# Exploring a minibinder for a Lokiarchaeota GTP-binding protein

The target is a GTP-binding protein from Candidatus Lokiarchaeota.

Target sequence: MKQYSFKILLLGAPAVGKTSILYRFVKNEFSRDYITTIGINYLIKEITLESKNIAKLVIWDVAGQKKFKFLHKQYYEGTQGALIIFDLTRLNTYEEIEQWLSEMFGILNENIPFIIIGNKLDLVKDVSRSIDNKVVREYAEGKDSIYIETSAKTGENVEEAFRELTQRMIKYAS

Starting minibinder: SEEREKMKEEIEETYEEFQELLQEYAEKEEKAETEEEEKEVKKLEKKIIKKYKKLDKLAMAFQQ

In silico complex, binder last:
Amino acid sequence: MKQYSFKILLLGAPAVGKTSILYRFVKNEFSRDYITTIGINYLIKEITLESKNIAKLVIWDVAGQKKFKFLHKQYYEGTQGALIIFDLTRLNTYEEIEQWLSEMFGILNENIPFIIIGNKLDLVKDVSRSIDNKVVREYAEGKDSIYIETSAKTGENVEEAFRELTQRMIKYAS
Amino acid sequence: SEEREKMKEEIEETYEEFQELLQEYAEKEEKAETEEEEKEVKKLEKKIIKKYKKLDKLAMAFQQ
Repeated sequence: MKQYSFKILLLGAPAVGKTSILYRFVKNEFSRDYITTIGINYLIKEITLESKNIAKLVIWDVAGQKKFKFLHKQYYEGTQGALIIFDLTRLNTYEEIEQWLSEMFGILNENIPFIIIGNKLDLVKDVSRSIDNKVVREYAEGKDSIYIETSAKTGENVEEAFRELTQRMIKYAS
Repeated sequence: SEEREKMKEEIEETYEEFQELLQEYAEKEEKAETEEEEKEVKKLEKKIIKKYKKLDKLAMAFQQ
């Protein structure tokens, strides 16, 4: 049995559903999930993996407000994985992904694992996707990443996103 | 345990202080016009960074 501790970030433009994904993932864990007007949260959660290994996650939900850019270096330092989240119904949130990646890797000296997340899958039934999922998948694969679509409302693929990131962080650390 | 509860209380207190500093920064950064006021905003940035580092360390330690 091995134990892992990881610091991870949720990155993305305002209102893509980062906080909602975080709440959907957590049920009974200790968390600072009190919502403030600032919108910066964190979560502490334990995941039990195959082979009885345990991953302990400290998850920072970083608001995408540019006024707090001075703090971004501190968020990125020591980070071992990230979810980069956009809203499936809002093209500008997808277009910002490259900026998030460039900022993070401009500070980090490591190619840490990350996953690109298209959130609000539940809305796609009523509102067309702002971008073809093949385009996003190809973009992610070109960055040695993967693409997962989620719904914080229904829970679809939320747990899978965190588990996949965790497995990738374990492989990277080994 | 009593030790774990004390850590939880310290995390919560540090988080509240962090949020208060962020709120103060947002208000003052938007209103800053003079060089003196901009220096005050920079001092707040340093305080916020220090508080973030404390909170991050506490959260990682709570995992153990």

Every structure and every effect on binding described here comes from computation rather than experiment.

## Design 1: p.Phe18Tyr

The starting minibinder is our first template, the best design so far. In its first helix, Phe18 rests against target Leu71. Would a tyrosine variant be expected to bind less well?

Prediction: No, about as well. Tyr18 trades Leu71 for contact with target Trp60 and a hydrogen bond to target Tyr75, while binder Tyr52 also loses Leu71. The gains and losses may cancel, and Phe18 stays.

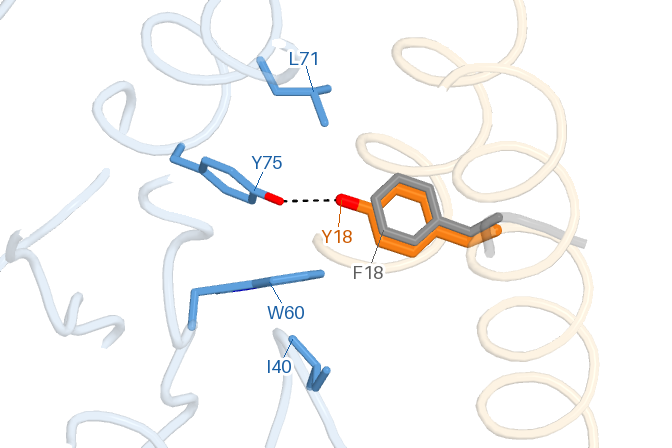
Binder p.Phe18Tyr, with the old side chain gray, the new one orange, and target Ile40, Trp60, Leu71 and Tyr75 blue. Each close-up shows one of several predicted models, with close polar atoms joined by dashes; a bond that most other predictions lack is treated as absent in the text.

## Design 2: p.Lys8Leu

Binder Lys8, early in the first helix, lies against target Phe30. What's the modelled outcome of putting leucine here?

Prediction: No meaningful shift. Leu8 finds no lasting partner on the target, which suggests that the lysine's contact contributes little. The template is unchanged.

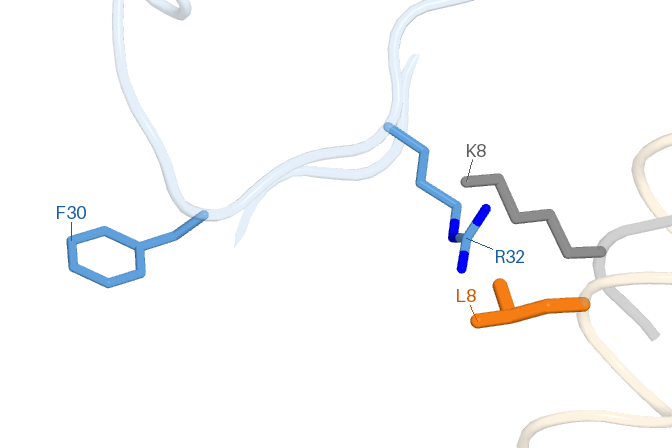
Binder p.Lys8Leu with target Phe30 and Arg32.

## Design 3: p.Glu12Lys

One turn along, binder Glu12 touches target Arg32. Does reversing its charge with lysine cost us any predicted binding?

Prediction: No cost; binding holds. Lys12 instead meets target Tyr34, adding a backbone hydrogen bond. Binder Ile11 loses target Tyr42, and binder Tyr52 loses target Leu71. A negative charge seems dispensable here, but with nothing gained, Glu12 stays.

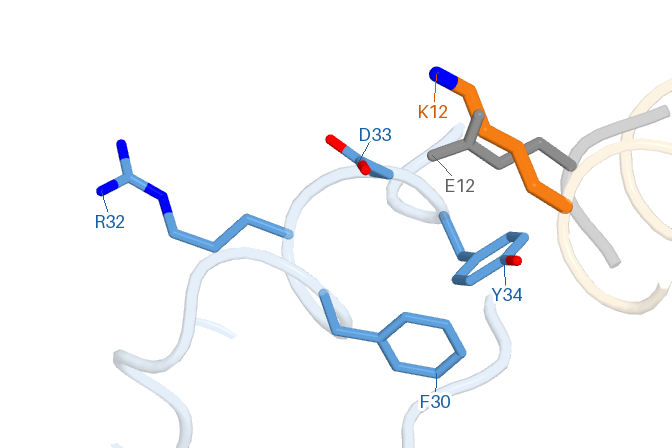
Binder p.Glu12Lys with target Phe30, Arg32, Asp33 and Tyr34.

## Design 4: p.Gln63Ile

At the end of the binder's second helix, Gln63 sits against target strand residues Lys56 and Val58. Its backbone hydrogen-bonds to Lys56, and its side chain to the backbone of target Leu57. Is the isoleucine variant predicted to be a stronger binder?

Prediction: Yes, stronger. Ile63 gives up those hydrogen bonds but still touches Lys56 and Val58, adds target Ser5 and Ile44, and forms a backbone hydrogen bond with Ser5. Binder Met60 also reaches target Lys7. A branched, nonpolar side chain probably suits the greasy Ile44 and Val58 surface better than an amide does. This design becomes the template.

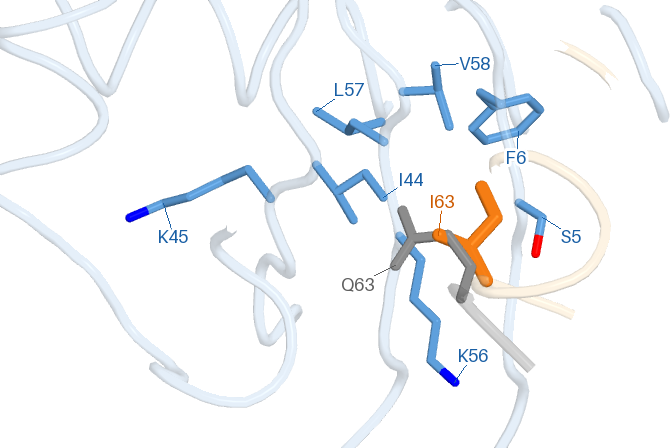
Binder p.Gln63Ile with target residues including Ser5, Ile44, Lys56, Leu57 and Val58.

## Design 5: p.Tyr52Leu

Midway along the second helix, binder Tyr52 contacts target Trp60, Gln74 and Tyr75, and hydrogen-bonds to target Lys7 and the Gln74 backbone. Would a leucine variant be expected to bind less well than the template?

Prediction: No, it would bind better. Leu52 loses both hydrogen bonds, yet keeps Trp60, Gln74 and Tyr75 and picks up target Leu71. In this largely hydrophobic patch, fit apparently matters more than the hydroxyl's bonds. Nearby, binder Lys53 replaces binder Ile49 against Gln74. The template now carries both Leu52 and Ile63.

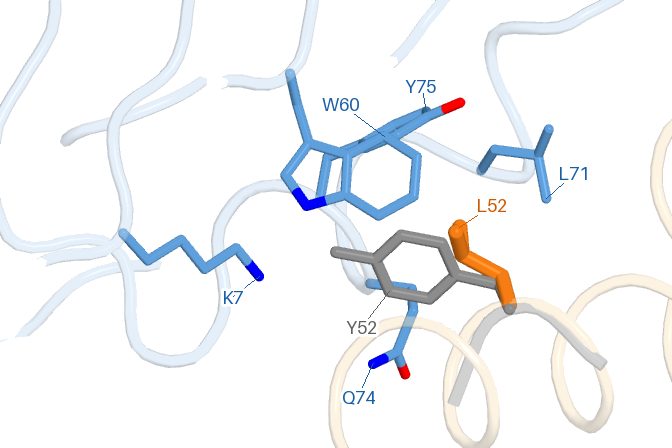
Binder p.Tyr52Leu with target Lys7, Trp60, Leu71, Gln74 and Tyr75.

## Design 6: p.Lys53Arg

Binder Lys53 now leans on Gln74, in a target helix. What does swapping it for arginine do to computed binding?

Prediction: No meaningful shift. Arg53 keeps the charge and the contact, and adds a hydrogen bond to Gln74. That bond may be worth little more than the bonds to water it replaces. Lys53 stays.

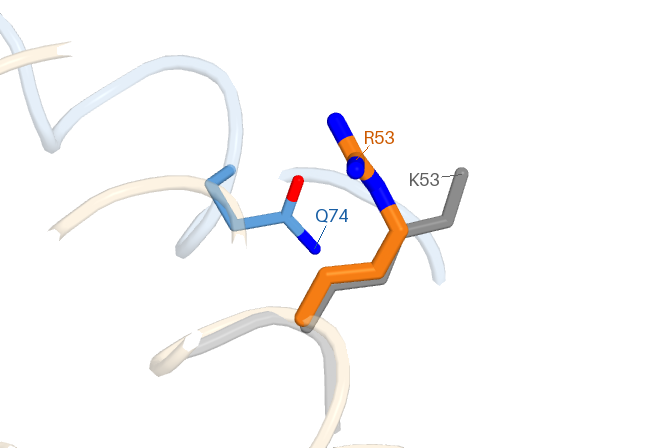
Binder p.Lys53Arg with target Gln74.

## Design 7: p.Ala59Gln

The small Ala59, in the binder's second helix, touches target Val58. Does enlarging it to glutamine cost any predicted binding?

Prediction: No, binding holds. Gln59 keeps Val58, reaches target Tyr42 and hydrogen-bonds to target Trp60. Among other shifts, binder Leu55 loses Trp60 and binder Met60 loses Val58. The longer side chain seems to gain at its neighbors' expense, and the template keeps alanine.

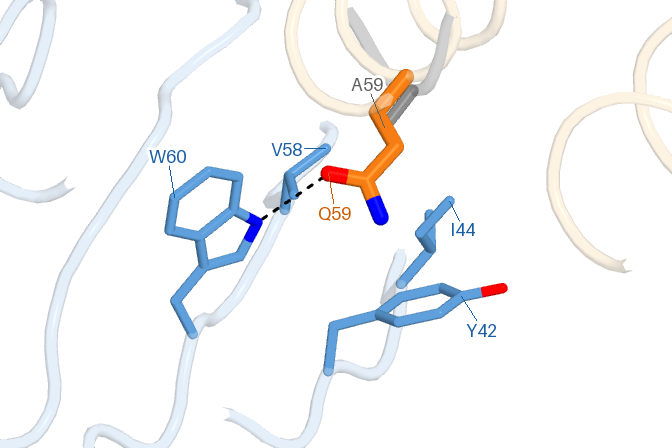
Binder p.Ala59Gln with target Tyr42, Ile44, Val58 and Trp60.

## Design 8: p.Glu45Phe

Earlier in the second helix, binder Glu45 lies against the ring of target Phe70. Is a phenylalanine variant modelled as a stronger binder?

Prediction: No, it's a much weaker one. Phe45 still touches Phe70, but binder Tyr25 loses its hold on target loop residues Lys67 and Phe68, and binder Ile48 loses target Leu71. New contacts from the first helix to target Ile38, Ile40 and Leu71 suggest that the binder settles differently, at the loop's expense. Glu45 stays.

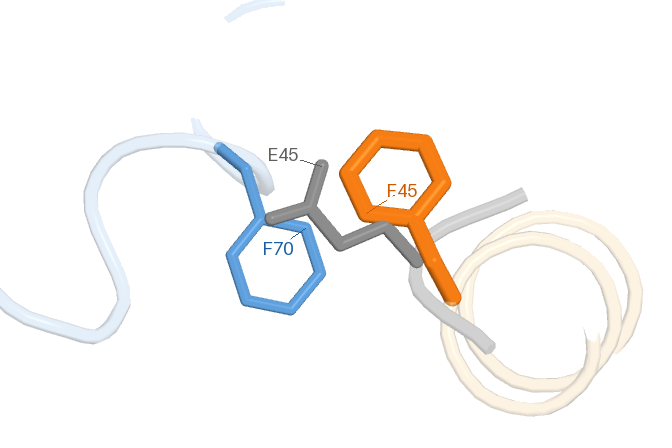
Binder p.Glu45Phe with target Phe70.

## Design 9: p.Gln19Met

In the template's first helix, Gln19 only grazes target loop residues Ile40 and Asn41. Would a methionine variant be predicted to bind less well?

Prediction: No, about as well. Met19 settles against target Thr36 and Ile38, while binder Ile48 loses target Leu71. One change may offset the other, and the mutation is not carried forward.

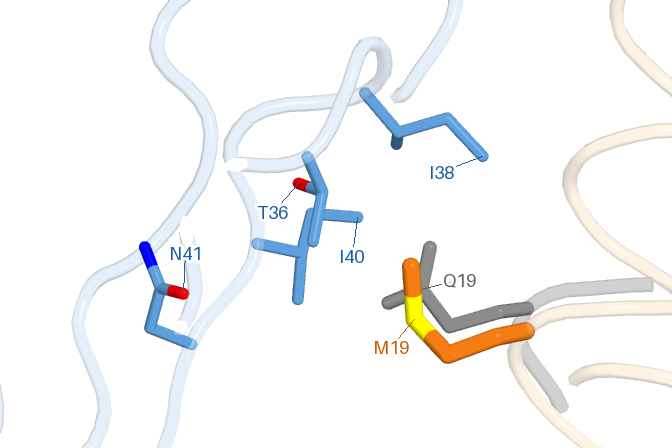
Binder p.Gln19Met with target Thr36, Ile38, Ile40 and Asn41.

## Design 10: p.Leu52Ala

Binder Leu52 nestles among target Trp60, Leu71, Gln74 and Tyr75. What's the computed binding outcome of trimming it to alanine?

Prediction: A reduction. Ala52 scarcely reaches the first three and loses Tyr75, and binder Tyr15 drops its hydrogen bond to target Ile40. Binder Phe18 and Asp56 gain contacts with Trp60, but a lone methyl group probably leaves the patch underfilled. Leu52 stays.

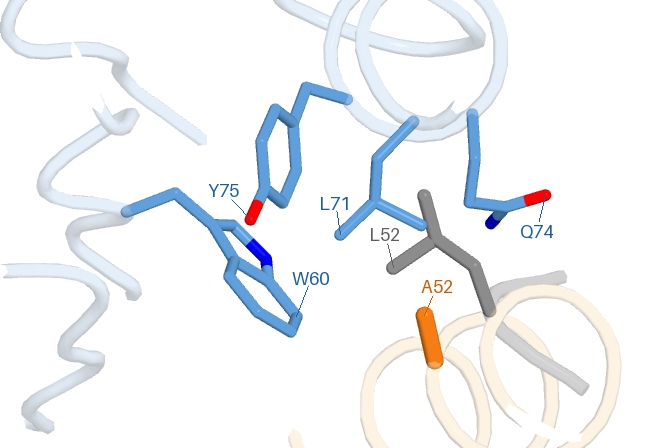
Binder p.Leu52Ala with target Trp60, Leu71, Gln74 and Tyr75.

## Design 11: p.Tyr15Ile

From the first helix, binder Tyr15 rests on target Tyr42 and hydrogen-bonds to the backbone of target Ile40. Does isoleucine here cost us any modelled binding?

Prediction: Yes, some binding is lost. Ile15 keeps Tyr42 but has no hydroxyl to offer the loop. The missing hydrogen bond is a likely cause, and a new contact between binder Phe18 and target Ile40 does not appear to compensate. The template keeps Tyr15.

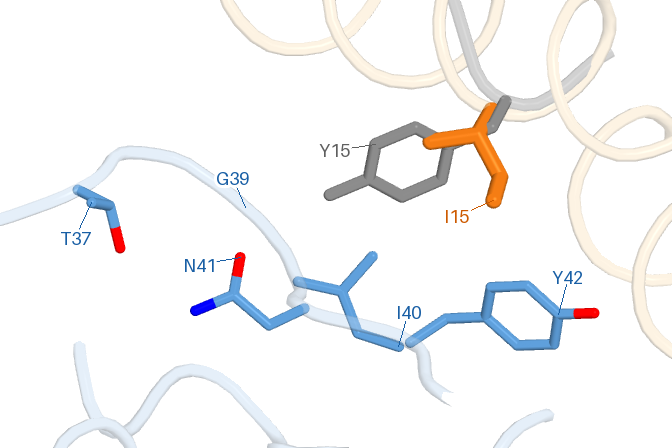
Binder p.Tyr15Ile with target Thr37, Gly39, Ile40, Asn41 and Tyr42.

## Design 12: p.Glu45Leu

This mutation replaces binder Glu45, the neighbor of target Phe70, with leucine. Is the variant expected to bind more strongly?

Prediction: No, far more weakly. Leu45 keeps Phe70, but as with phenylalanine, binder Tyr25 lets go of target Lys67 and Phe68, and binder Ile48 of target Leu71. Leucine is close to glutamate in size, so lost charge or polarity is a likelier cause than bulk alone. The template is unchanged.

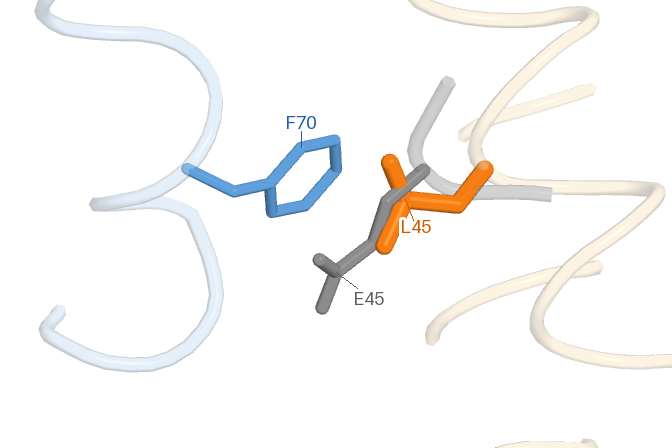
Binder p.Glu45Leu with target Phe70.

## Design 13: p.Leu55Gly

Leu55, in the binder's second helix, presses against Trp60 on a target strand. Would a glycine variant be expected to bind less well?

Prediction: Yes, less well. Gly55 loses Trp60 and only brushes target Tyr42, although binder Asp56 now touches the tryptophan. Removing the side chain probably sacrifices useful hydrophobic contact, and glycine may also loosen the helix. Leu55 stays.

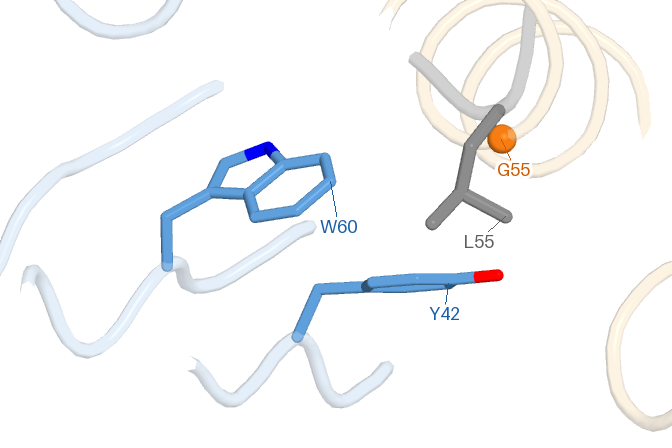
Binder p.Leu55Gly with target Tyr42 and Trp60.

## Design 14: p.Glu45Trp

Here binder Glu45, still beside target Phe70, becomes tryptophan. What's the predicted effect on binding?

Prediction: A reduction. Trp45 keeps Phe70, and binder Tyr25 retains its loop contacts and adds one with target Lys67. That may be why the drop is smaller than with phenylalanine or leucine, but the contacts don't explain the drop itself. All three mutations remove a negative charge, which the template keeps.

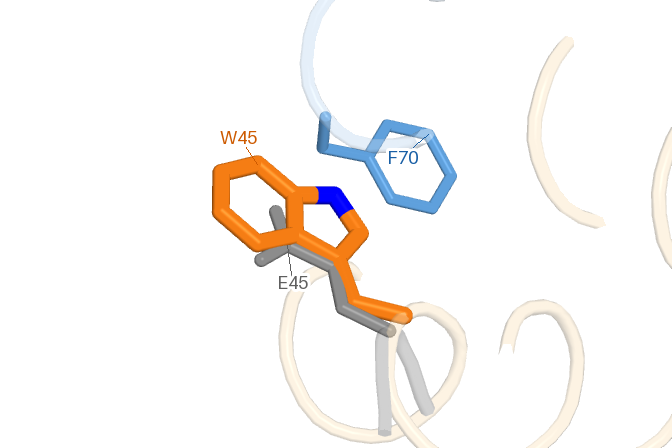
Binder p.Glu45Trp with target Phe70.

## Design 15: p.Leu52Met

Methionine replaces binder Leu52 amid target Trp60, Leu71, Gln74 and Tyr75. Does the swap cost any computed binding?

Prediction: Yes, binding weakens. Met52 touches the same residues, and binder Ile11 and Phe18 even gain contacts, so no missing partner accounts for it. Perhaps branched leucine fits more snugly than a long, flexible chain. Leu52 stays.

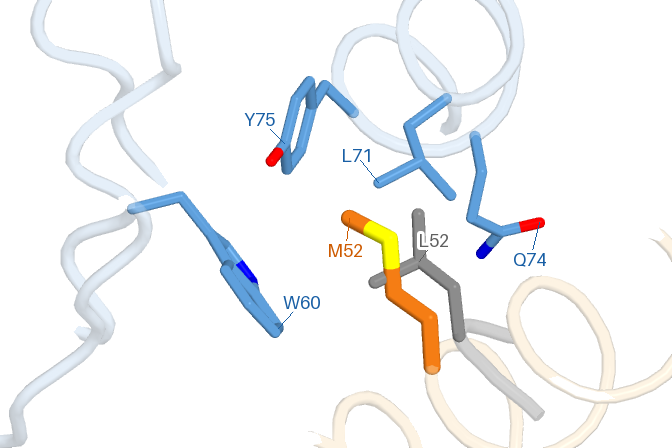
Binder p.Leu52Met with target Trp60, Leu71, Gln74 and Tyr75.

## Design 16: p.Ile63Tyr

Binder Ile63 contacts target Ser5, Ile44, Lys56 and Val58, with a backbone hydrogen bond to Ser5. Is the tyrosine variant predicted to be a stronger binder?

Prediction: No, it's much weaker. Tyr63 keeps the hydrogen bond, Ile44 and Lys56, but no longer lies against Ser5 or Val58. Its large, flat ring probably cannot settle where isoleucine does. The template keeps Ile63.

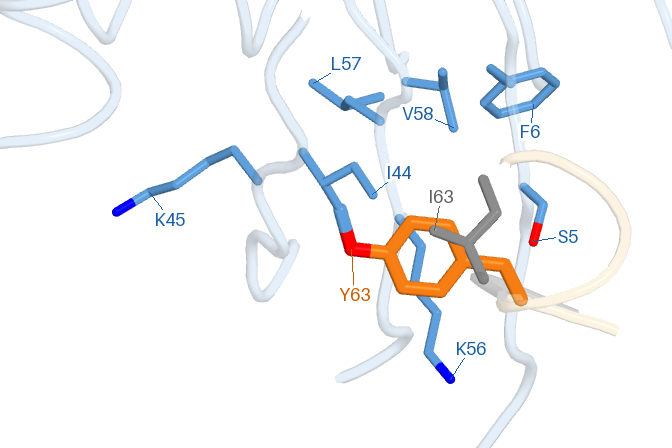
Binder p.Ile63Tyr with target residues including Ser5, Ile44, Lys56 and Val58.

## The final design: p.Tyr52Leu/p.Gln63Ile

The best design overall carries p.Tyr52Leu/p.Gln63Ile. It is predicted to bind better than the starting minibinder, and its interface is modelled with confidence.

Final sequence: SEEREKMKEEIEETYEEFQELLQEYAEKEEKAETEEEEKEVKKLEKKIIKKLKKLDKLAMAFIQ

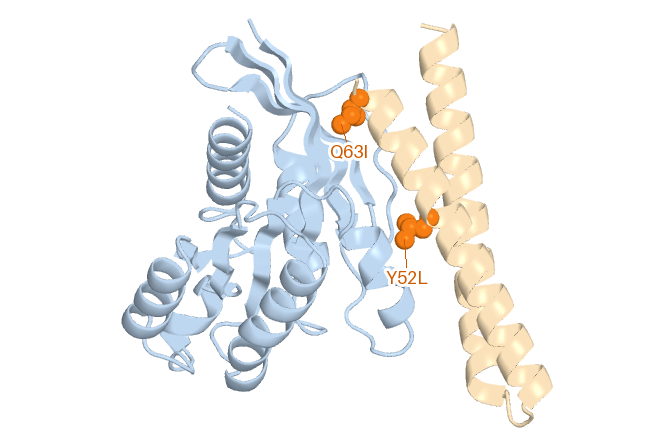
The final complex, with the target pale blue, the binder pale orange and the side chains changed by p.Tyr52Leu/p.Gln63Ile as orange spheres.

## What this target wants from a binder

The predictions favor medium-sized, branched, nonpolar side chains at two sites on the binder's second helix. At position 52, facing target Trp60, Leu71, Gln74 and Tyr75, leucine does better than tyrosine, methionine or alanine. At position 63, over target Ile44 and Val58, isoleucine beats glutamine and is far ahead of tyrosine.

They also favor keeping three original binder residues: Leu55 for hydrophobic contact with target Trp60, Tyr15 for its hydrogen bond to the target's Ile40 backbone, and Glu45 beside target Phe70. Avoid glycine at 55, isoleucine at 15 and especially hydrophobic replacements at 45, where every one tried lowers predicted binding despite the aromatic neighbor.

Binder positions 8, 12, 18, 19, 53 and 59 each tolerate the one mutation tried, and the hydrogen bonds added at several of them bring no clear gain. In these models, a side chain's fit appears to count for more than an extra polar contact.